# Nanobody against an anti-sigma factor antagonist: the interface, residue by residue

The target is an anti-sigma factor antagonist from Desulfobacterales, possibly one domain of the full protein.

Target sequence: MELSKKDVDGTVVVSVRGKLDTVAASEFEKYIVEQVDKSENSLIVNMSELIYIASAGLRAVLAATKKLREKQKDILLVGLQKTVKDVFKIAGFLSFCKVFDTEESALEQI

Starting nanobody sequence: QVQLVESGGGVVQPGRSLRLSCAASGSVSIIDIMGWYRQAPGKQRELVASIFLELDLTNYADSVKGRFTISRDNSKNTMYLQMNSLKPEDTAVYYCYALSLGGVPLSPENVPLYWGQGTQVTVSS

Co-folded model of the target and the binder:
């Protein structure tokens, strides 16, 4: 798993690549929660190169969502691959997260 | 295995309230998400409200925000949907659902998703 971040007009965009397995989920959660704690804006997570997500990774996304909602902000997910998106749909996770095809479209909603 | 039993449906006038209950039994410790879907005649089943139990993180469909409240009583393994200011468009069969976030990997065919039998809510003008 690879993590990177960039700032776009005060909004942090985190990119996650490869496999977000159970071992990687702890690192991912710490990374995104740190960004949530430092920012007053919504968080964009680009998952376009994420090929696999474990249940612990889903929990990490929901933990960040809760923290953001305490600030009246949201988590915006970008570029979910079909297999990952289908898991999100069946699990009902799309009710907790906003989903976009591109970073540009997610940025327009901030 | 998880079993879900809904109750509390009925016929009410517009502007009135109902409270739905969903009692969970069986392997209830495996449940991560619970919530409510509804299906009106000739329409597709739609999400009404959900809760991620570990975090008490709730979500609502836009059409019910401010009117409906999801809650739970952990001592009874029971989830509730308080429905206030009911409208004729709220008429539907309401289904409780529960989801276990299983092991790794997750796939659409591996997601343990449980449904109740449904309870009818009718709001007649």
């Amino acid at each position: 798993m690879e993590l990177s971040k960039k700032d776009v007009d005060g909004t942090v965009v985190v990119s996650v690549r490869g496999k977000l397995d159970t071992v990687a989920a702890s690192e991912f959660e710490k990374y995104i929660v740190e960004q949530v704690d430092k920012s007053e804006n919504s968080l964009i997570v680009n998952m376009s190169e994420l090929i696999y997500i474990a249940s612990a990774g889903l929990r990490a996304v929901l933990a960040a969502t809760k923290k953001l909602r305490e600030k009246q902000k949201d988590i915006l997910l970008v570029g979910l691959q079909k297999t990952v998106k289908d898991v999100f749909k069946i699990a009902g996770f799309l009710s907790f997260c906003k989903v976009f095809d591109t970073e540009e479209s997610a940025l327009e909603q901030i | 295995q998880v079993q879900l039993v809904e109750s509390g449906g009925g016929v009410v006038q517009p502007g009135r309230s109902l409270r739905l209950s969903c009692a969970a039994s069986g392997s209830v410790s495996i449940i991560d998400i619970m919530g409510w879907y509804r299906q009106a005649p000739g329409k597709q089943r739609e999400l009404v409200a959900s809760i991620f139990l570990e975090l008490d993180l709730t979500n609502y469909a836009d059409s019910v925000k401010g009117r409906f409240t999801i809650s739970r009583d952990n001592s009874k393994n029971t989830m509730y949907l308080q429905m206030n200011s009911l409208k004729p468009e709220d008429t539907a069969v309401y289904y409780c659902y529960a989801l276990s976030l299983g092991g790794v990997p997750l796939s659409p065919e591996n997601v343990p998703l449980y449904w109740g039998q449904g309870t009818q809510v009718t709001v007649s003008s």

Everything here, structures and binding outcomes alike, comes from computation and not from measurement. Residues are numbered sequentially along each chain.

## CDR2 and the target's Leu62 to Arg69 stretch

Round 1 makes two replacements in CDR2, the binder's second binding loop: leucine 55 to valine and leucine 57 to phenylalanine. After them, the binder is predicted to show a loss in affinity relative to the starting design, which stays the best design so far. Leu55 packs on the target's Leu62 and Ala63; Val55 keeps its backbone hydrogen bond to Lys66 but packs only on that lysine. Phe57 still reaches Thr65, Arg69 and Phe96, but not Leu62 or Lys66. Binder Ser50 also loses its contacts with Ser95 and Phe96. A likely reason is that the shorter valine fills the greasy patch around Leu62 less well.

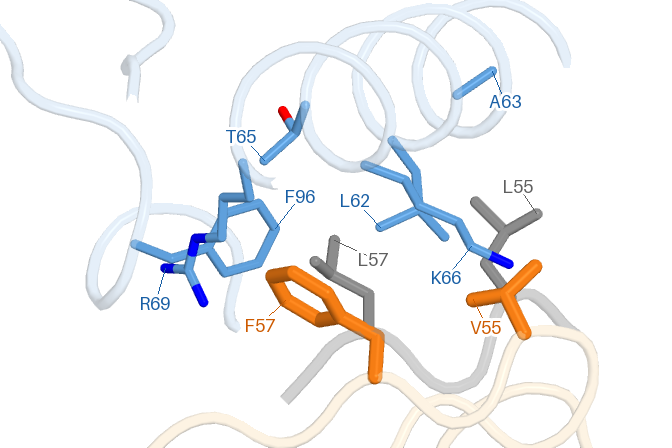
Leucine 55 to valine and leucine 57 to phenylalanine, with the old side chains in gray, the new ones in orange and target residues including Leu62, Lys66 and Phe96 in blue. These views use one predicted model apiece and draw its polar contacts as dashes; the text follows the consensus of the predictions, so the two can differ.

Round 2 takes in all three loops: aspartate 32 to tyrosine in CDR1, threonine 58 to serine in CDR2 and valine 104 to methionine in CDR3. Following these replacements, the complex with the target is predicted to be less stable, and none is kept. Asp32 forms a salt bridge with the target's Arg59, whereas Tyr32 only packs against it. Ser58 loses the backbone hydrogen bond that Thr58 makes to Arg69. Residue 104 grazes the target's Ser55 either way. The lost charge pair probably contributes, though three replacements came together.

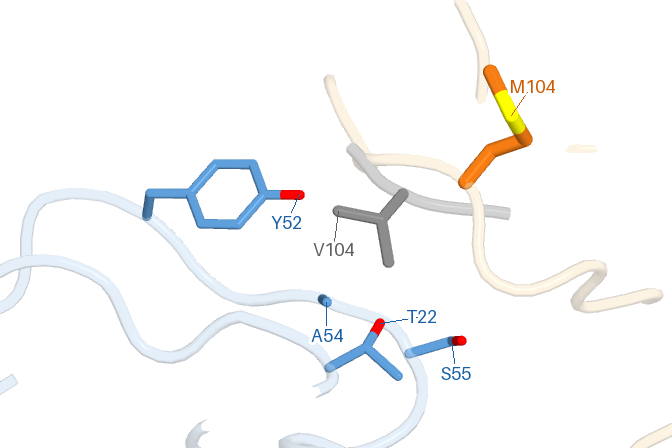
Valine 104 to methionine in CDR3, shown with the target's Tyr52, Ala54 and Ser55.

Round 3 stays in CDR2, with serine 50 to methionine, leucine 57 to tyrosine and threonine 58 to tryptophan. If these are engineered into the binder, the model expects the target to find it a looser partner, so the best design so far is unchanged. Met50 still packs on the target's Phe96 but gives up Ser50's hydrogen bond to Ser95. Tyr57 gains a hydrogen bond to Arg69 and keeps Lys66, yet leaves Leu62, Thr65 and Phe96. Trp58 finds no lasting contact at all. One plausible reading is that tyrosine's added polarity does not repay the greasy contacts lost at 57.

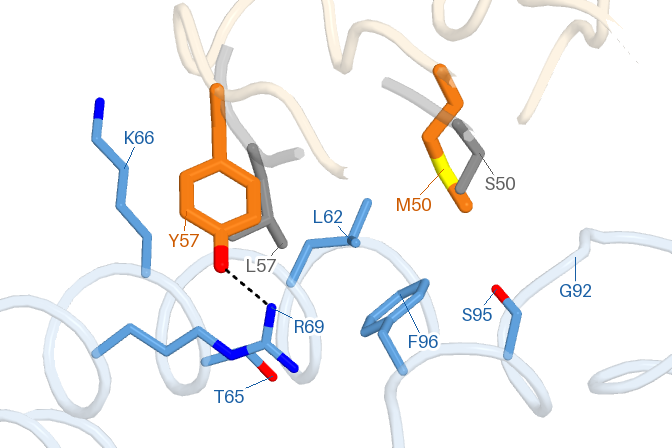
Serine 50 to methionine and leucine 57 to tyrosine, shown with target residues including Leu62, Arg69, Ser95 and Phe96.

## CDR1 and the CDR3 loop

In round 4 the binder is altered by isoleucine 33 to phenylalanine in CDR1 and valine 104 to glycine in CDR3. Its grip on the target is thereby tightened, according to the prediction, and both replacements carry forward. Ile33 packs on the target's Phe96; Phe33 covers Leu62 as well. Gly104 makes only light contact with Tyr52, Ala54 and Ser55, while neighbouring Leu106 in the binder now packs on Ala54. Framework Leu47 lets go of Ser95. The larger aromatic ring at 33 probably suits this greasy surface, but the two replacements were not separated.

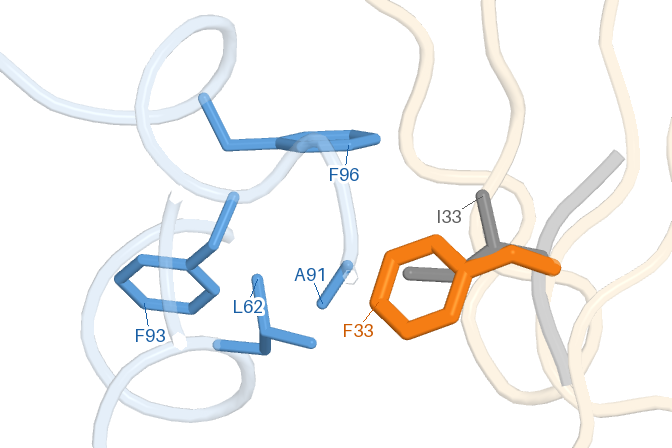
Isoleucine 33 to phenylalanine in CDR1, shown with the target's Leu62, Ala91, Phe93 and Phe96.

Round 5 works within CDR3: leucine 99 to tryptophan, leucine 101 to glutamate and glycine 103 to serine. After these, the binder is predicted to show a large loss in affinity against the best design so far, and all three are dropped. Leu99 packs on the target's Ile90 and Ala91, but Trp99 ends up on Ser55 instead. Leu101 packs on Leu58 and Arg59; Glu101 trades both for a hydrogen bond and packing at Ser55. Ser103 has no lasting contact. Putting a charged side chain where a greasy one sat against Leu58 is a likely part of the cost.

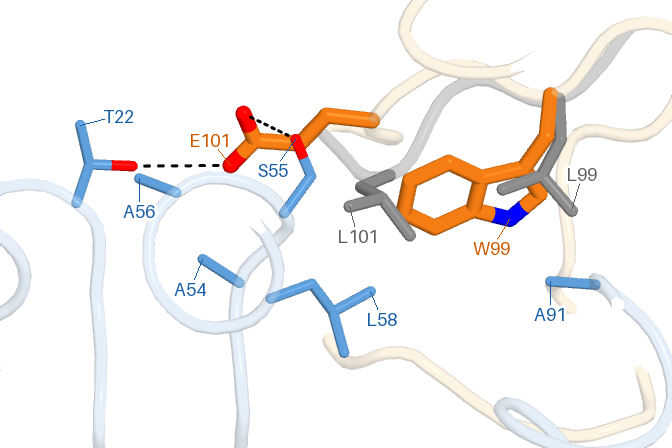
Leucine 99 to tryptophan and leucine 101 to glutamate, with the earlier binder laid onto the new pose, near the target's Ser55, Leu58 and Ala91.

## CDR2 again, and the charge facing Arg59

Round 6 brings leucine 55 to tryptophan, leucine 57 to histidine and, in CDR3, leucine 101 to glutamine. Following them, the complex with the target is predicted to be far less stable, and the best design so far stands. Trp55 still packs on the target's Leu62, Ala63 and Lys66 but loses the backbone hydrogen bond to Lys66. His57 keeps Leu62, picks up Lys66 and loses Thr65, Arg69 and Phe96. Gln101 merely grazes the surface where Leu101 packs on Leu58 and Arg59. Polar side chains at 57 and 101 probably make poorer partners for these greasy contacts.

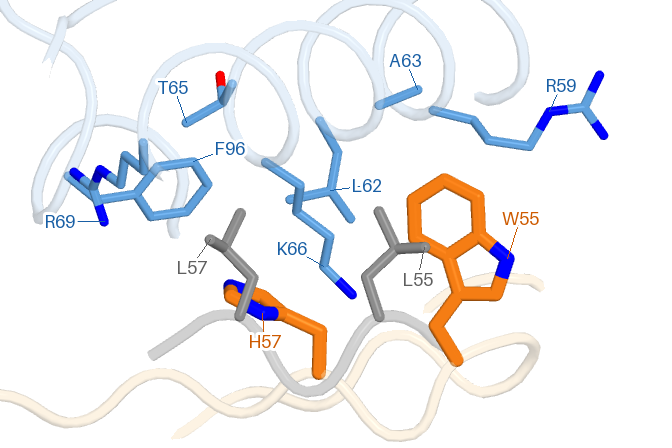
Leucine 55 to tryptophan and leucine 57 to histidine, shown with target residues including Leu62, Ala63, Lys66 and Phe96.

Round 7 combines isoleucine 51 to methionine and glutamate 54 to proline in CDR2 with tyrosine 97 to histidine in CDR3. If these are built in, the target is expected to find the binder an essentially unchanged partner; they are not carried forward. Residue 51 brushes the target's Phe96 before and after. Pro54 gives up Glu54's salt bridge with Arg59, and His97 gives up a faint touch on Ala91. Asp32 in the binder still pairs with Arg59, which may be why losing one of two acidic partners costs so little here.

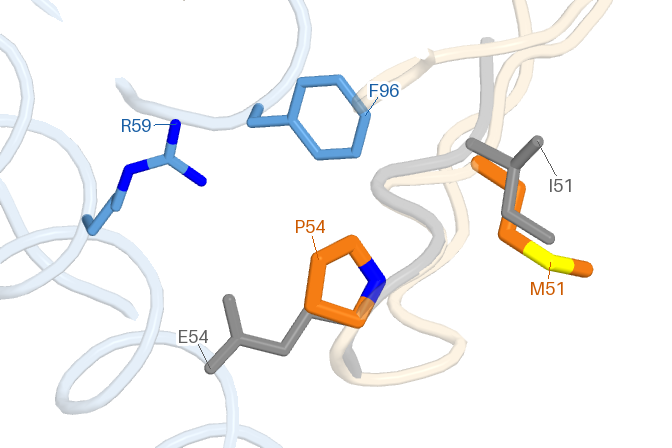
Isoleucine 51 to methionine and glutamate 54 to proline, shown with the target's Arg59 and Phe96.

## CDR3 over Ser55 and the neighbouring helices

In round 8 the binder is altered by aspartate 32 to serine in CDR1, and by leucine 101 to asparagine and glycine 102 to leucine in CDR3. Its grip on the target is thereby loosened, by the model's reckoning, and the best design so far is kept. Ser32 and Asn101 both lack lasting contacts, so the Asp32 salt bridge with the target's Arg59 and the Leu101 packing on Leu58 and Arg59 disappear. Leu102 keeps its backbone hydrogen bond to Ser55 and packs there too. That extra packing apparently does not make up for the lost charge pair and greasy contact.

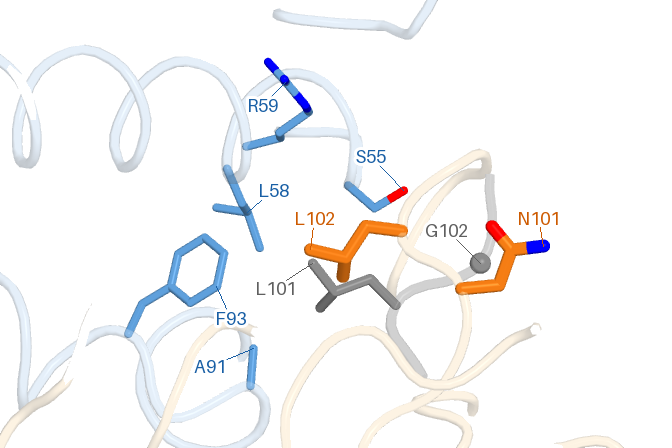
Leucine 101 to asparagine and glycine 102 to leucine, shown with target residues including Ser55, Leu58 and Arg59.

Round 9 introduces threonine 58 to isoleucine in CDR2, with tyrosine 97 to tryptophan and leucine 106 to isoleucine in CDR3. After these replacements, the binder is predicted to show a gain in affinity over the best design so far, and all three carry forward. Ile58 loses the backbone hydrogen bond to the target's Arg69. Trp97, however, packs on Ile90 and Ala91, which Tyr97 barely reached. Ile106 keeps Ala54, Ser55 and Leu58, swaps Val87 for Thr83 and Val84, and pairs backbone to backbone with Ile53. The added greasy contact at 97 and 106 probably outweighs the loss at 58.

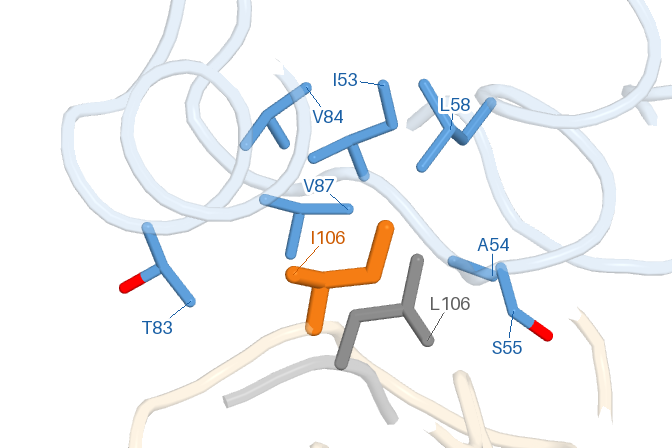
Leucine 106 to isoleucine in CDR3, shown with target residues including Ile53, Ser55, Leu58 and Val84.

Round 10 replaces leucine 55 with phenylalanine in CDR2, and leucine 101 with glycine and serine 107 with alanine in CDR3. Following these, the complex is predicted to be far less stable, and the best design so far remains. Before the replacements, Leu55 packs on the target's Leu62 and Ala63, Leu101 packs on Leu58 and Val87, and Ser107 just grazes Thr83. The model cannot place this variant reliably on the target, so there are no new contacts to compare. Glycine has no side chain to replace Leu101's greasy contact, which may be part of the explanation.

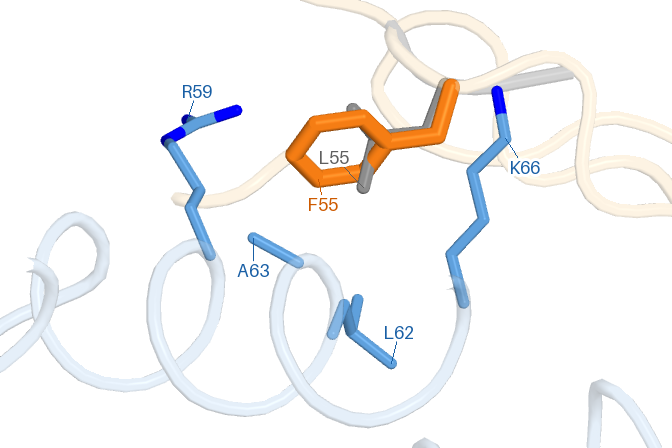
Leucine 55 to phenylalanine, with the variant laid onto the earlier design's pose, near the target's Arg59, Leu62, Ala63 and Lys66.

## The CDR2 rim, from Arg59 to Phe96

Round 11 makes three CDR2 replacements: glutamate 54 to arginine, leucine 55 to glutamine and leucine 57 to phenylalanine. If they are engineered in, the target is predicted to find the binder a looser partner, and none is kept. Arg54 now sits close to the target's Arg59, where Glu54 forms a salt bridge. Gln55 keeps Ala63 and the backbone hydrogen bond to Lys66 but loses Leu62. Phe57 actually gains packing on Thr65 and Lys66 while holding Phe93 and Phe96. Repulsion between two positive charges is the most natural suspect.

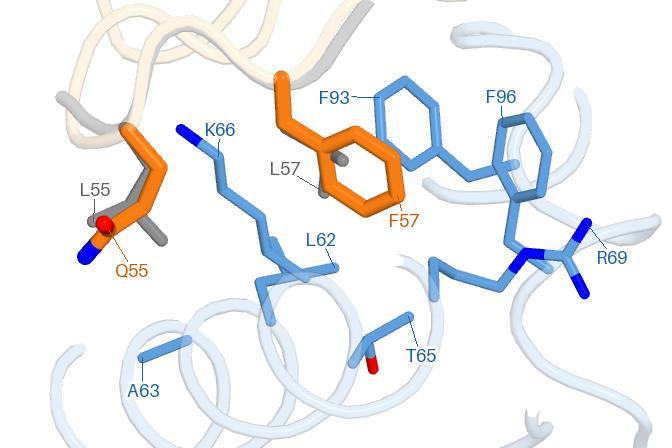
Leucine 55 to glutamine and leucine 57 to phenylalanine, shown with target residues including Leu62, Lys66, Phe93 and Phe96.

In round 12 the binder is altered by serine 50 to asparagine and asparagine 59 to arginine, both in CDR2. Its grip on the target is thereby loosened, the prediction says, so the best design so far holds. Asn50 keeps the side-chain hydrogen bond to the backbone of the target's Ala91 but loses the packing there. Arg59 of the binder drops Asn59's hydrogen bond to the Gly92 backbone and its packing on Phe93, holding Phe96 and adding Ser95. The bulkier, charged arginine seems a poorer match for this spot.

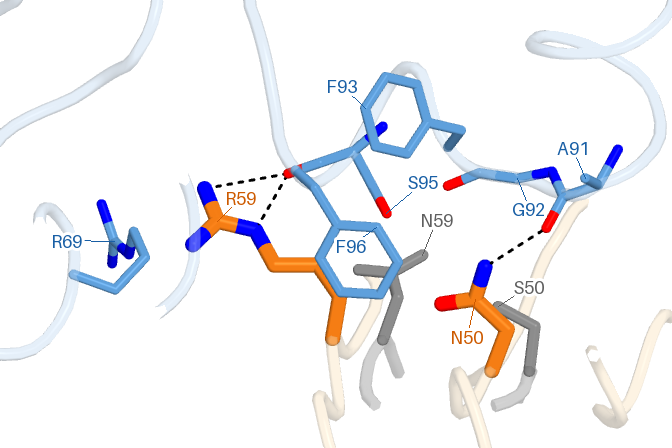
Serine 50 to asparagine and asparagine 59 to arginine, shown with target residues including Ala91, Gly92, Phe93 and Phe96.

## The CDR3 glycines and the loop's far end

Round 13 changes CDR3 through glycine 102 to threonine, glycine 103 to threonine and leucine 113 to tryptophan. After these, the binder is predicted to show a large loss in affinity against the best design so far, and they are discarded. The whole binder shifts on the target. Thr102 keeps its backbone hydrogen bond to Ser55 but not the one to Arg59, Thr103 makes a new one to Thr22, and Trp113 only brushes Ile90, on which Leu113 packs. Phe33 loses Val87 and Ala91, and Tyr37 loses its hydrogen bond to the Ile90 backbone. Added bulk at the glycines may drive the shift, but the contacts cannot single out a cause.

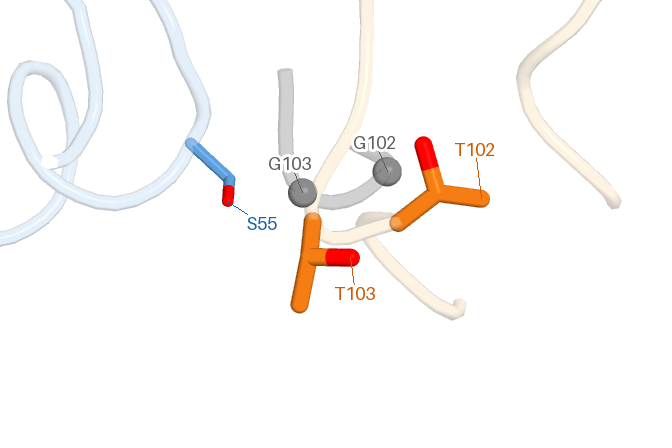
Glycine 102 to threonine and glycine 103 to threonine in CDR3, shown with the target's Ser55.

Round 14 spans the loops with aspartate 32 to tryptophan, leucine 55 to isoleucine and leucine 101 to serine. Following them, the complex is predicted to be far less stable, and the best design so far stays. Trp32 packs on the target's Ser55, Leu58, Arg59 and Phe93 but ends the salt bridge with Arg59. Ile55 keeps the backbone hydrogen bond to Lys66 yet leaves Leu62 and Ala63 for packing on Lys66. Ser101 only grazes Ser55. Small, polar serine probably cannot replace leucine's packing on Leu58 and Val87.

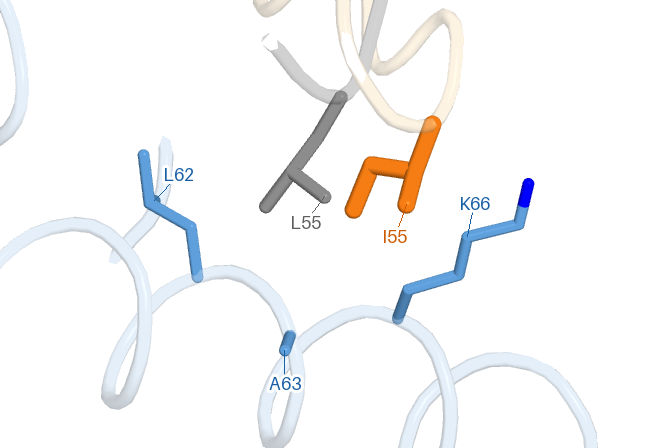
Leucine 55 to isoleucine in CDR2, shown with the target's Leu62, Ala63 and Lys66.

Round 15 pairs leucine 55 to aspartate and leucine 57 to isoleucine in CDR2 with isoleucine 106 to valine in CDR3. If these are introduced, the model expects the target to find the binder a much looser partner, and they are not kept. Asp55 has no lasting contact, so packing on Leu62 and Ala63 and the backbone hydrogen bond to Lys66 all go. Ile57 holds the target's Phe93 but not Phe96. Val106 retains only Val84, losing the backbone pairing with Ile53 as well. A charged side chain at 55 is probably ill-suited to the greasy Leu62 and Ala63.

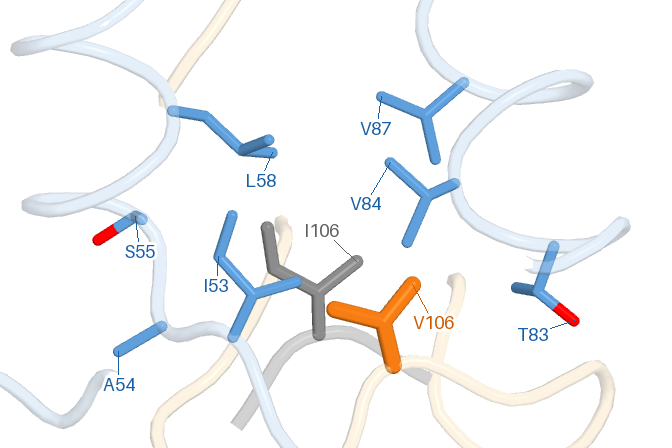
Isoleucine 106 to valine in CDR3, shown with target residues including Ile53, Leu58, Thr83 and Val84.

## Phe52, Leu57 and the CDR3 edge

In round 16 the binder is altered by phenylalanine 52 to leucine and leucine 57 to glutamate in CDR2, and valine 111 to histidine in CDR3. Its grip on the target is thereby greatly loosened, as predicted, and the best design so far is retained. Leu52 still packs on the target's Leu62 and Phe93, and Glu57 on Phe93 and Phe96. His111 only brushes Val87. Elsewhere, Phe33 loses Leu62 and Val87, and Ser50 loses its packing on Ala91. A negative charge at 57 beside two phenylalanines is a likely problem, though the listed contacts explain the size of the drop only partly.

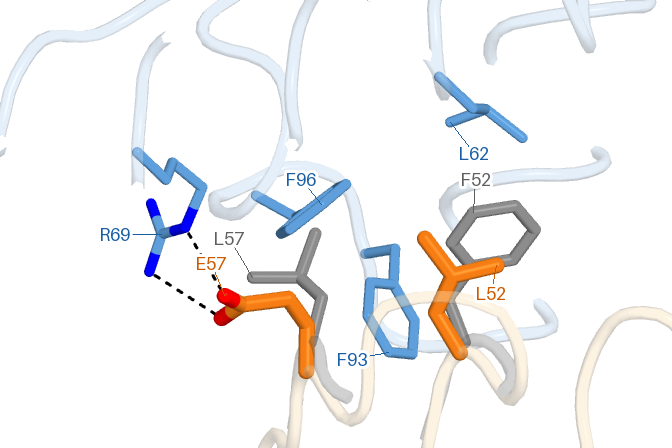
Phenylalanine 52 to leucine and leucine 57 to glutamate, with the earlier binder laid onto the new pose, near the target's Leu62, Arg69, Phe93 and Phe96.

Round 17 returns isoleucine 58 to threonine in CDR2, and changes proline 105 to glutamate and proline 112 to lysine in CDR3. After these, the binder is predicted to show a gain in affinity over the best design so far, and all three are carried into it. Thr58 regains the backbone hydrogen bond to the target's Arg69. Glu105 keeps packing on Tyr52 and adds a backbone hydrogen bond to it, while Lys112 has no lasting contact. Leu57 regains Leu62 and Leu101 adds Ser55, although Asp32's salt bridge with Arg59 and Gly102's backbone hydrogen bond to Ser55 are lost. The new backbone hydrogen bonds plausibly help, but nothing separates the three replacements.

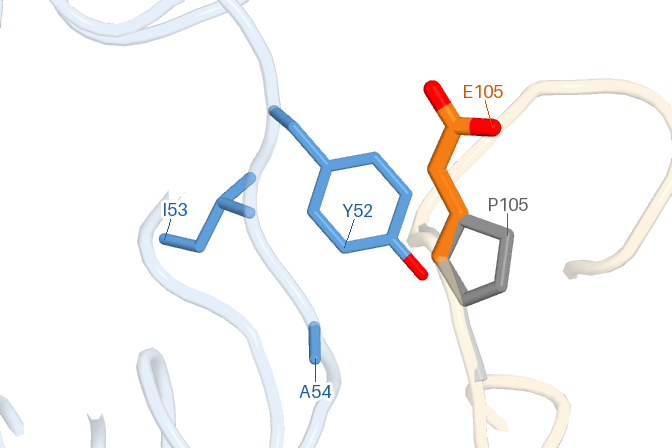
Proline 105 to glutamate in CDR3, shown with the target's Tyr52, Ile53 and Ala54.

This is the overall best design, predicted to bind far more strongly than the starting one. It differs from the start by Phe33, Trp97, Gly104, Glu105, Ile106 and Lys112.

Final nanobody sequence: QVQLVESGGGVVQPGRSLRLSCAASGSVSIIDFMGWYRQAPGKQRELVASIFLELDLTNYADSVKGRFTISRDNSKNTMYLQMNSLKPEDTAVYYCWALSLGGGEISPENVKLYWGQGTQVTVSS

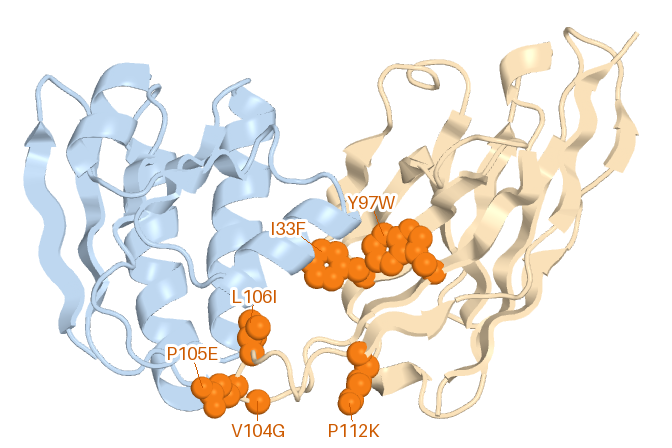
The whole final complex, with the target in pale blue, the binder in pale orange and the side chains that differ from the start as orange spheres.

## What this target wants from a binder

The predictions favor a greasy core with hydrogen bonds around it. In CDR2, keep leucine at 55 and 57, facing Leu62, Ala63 and the target's phenylalanines. Every alternative tried at either position, whether polar, charged, aromatic or merely reshaped, came in a losing set, though never alone. Phe52 belongs to the same patch, and Phe33 in CDR1 extends it.

In CDR3, the predictions favor leucine at 99 and 101, tryptophan at 97 against Ile90 and Ala91, and isoleucine at 106 over the Ala54 to Leu58 stretch and Val84. Polar replacements at 101 always came with a loss, again in company. Glycines 102 and 103 are best left alone, and glycine at 104 came in with a gain.

Small polar side chains suit positions 50 and 59, where serine and asparagine bond to the backbone of Ala91 and Gly92. Position 58 is less settled: threonine offers a backbone hydrogen bond to Arg69, yet isoleucine also appeared in a winning set.

Near Arg59, an acidic residue is the sensible choice and a positive charge the one to avoid. No single salt bridge looks indispensable, however: replacing Glu54 with proline, alongside two other changes, cost nothing clear, and the final design does without Asp32's. Glu105 came with a gain beside Tyr52, but its own share, like that of Lys112, remains unknown.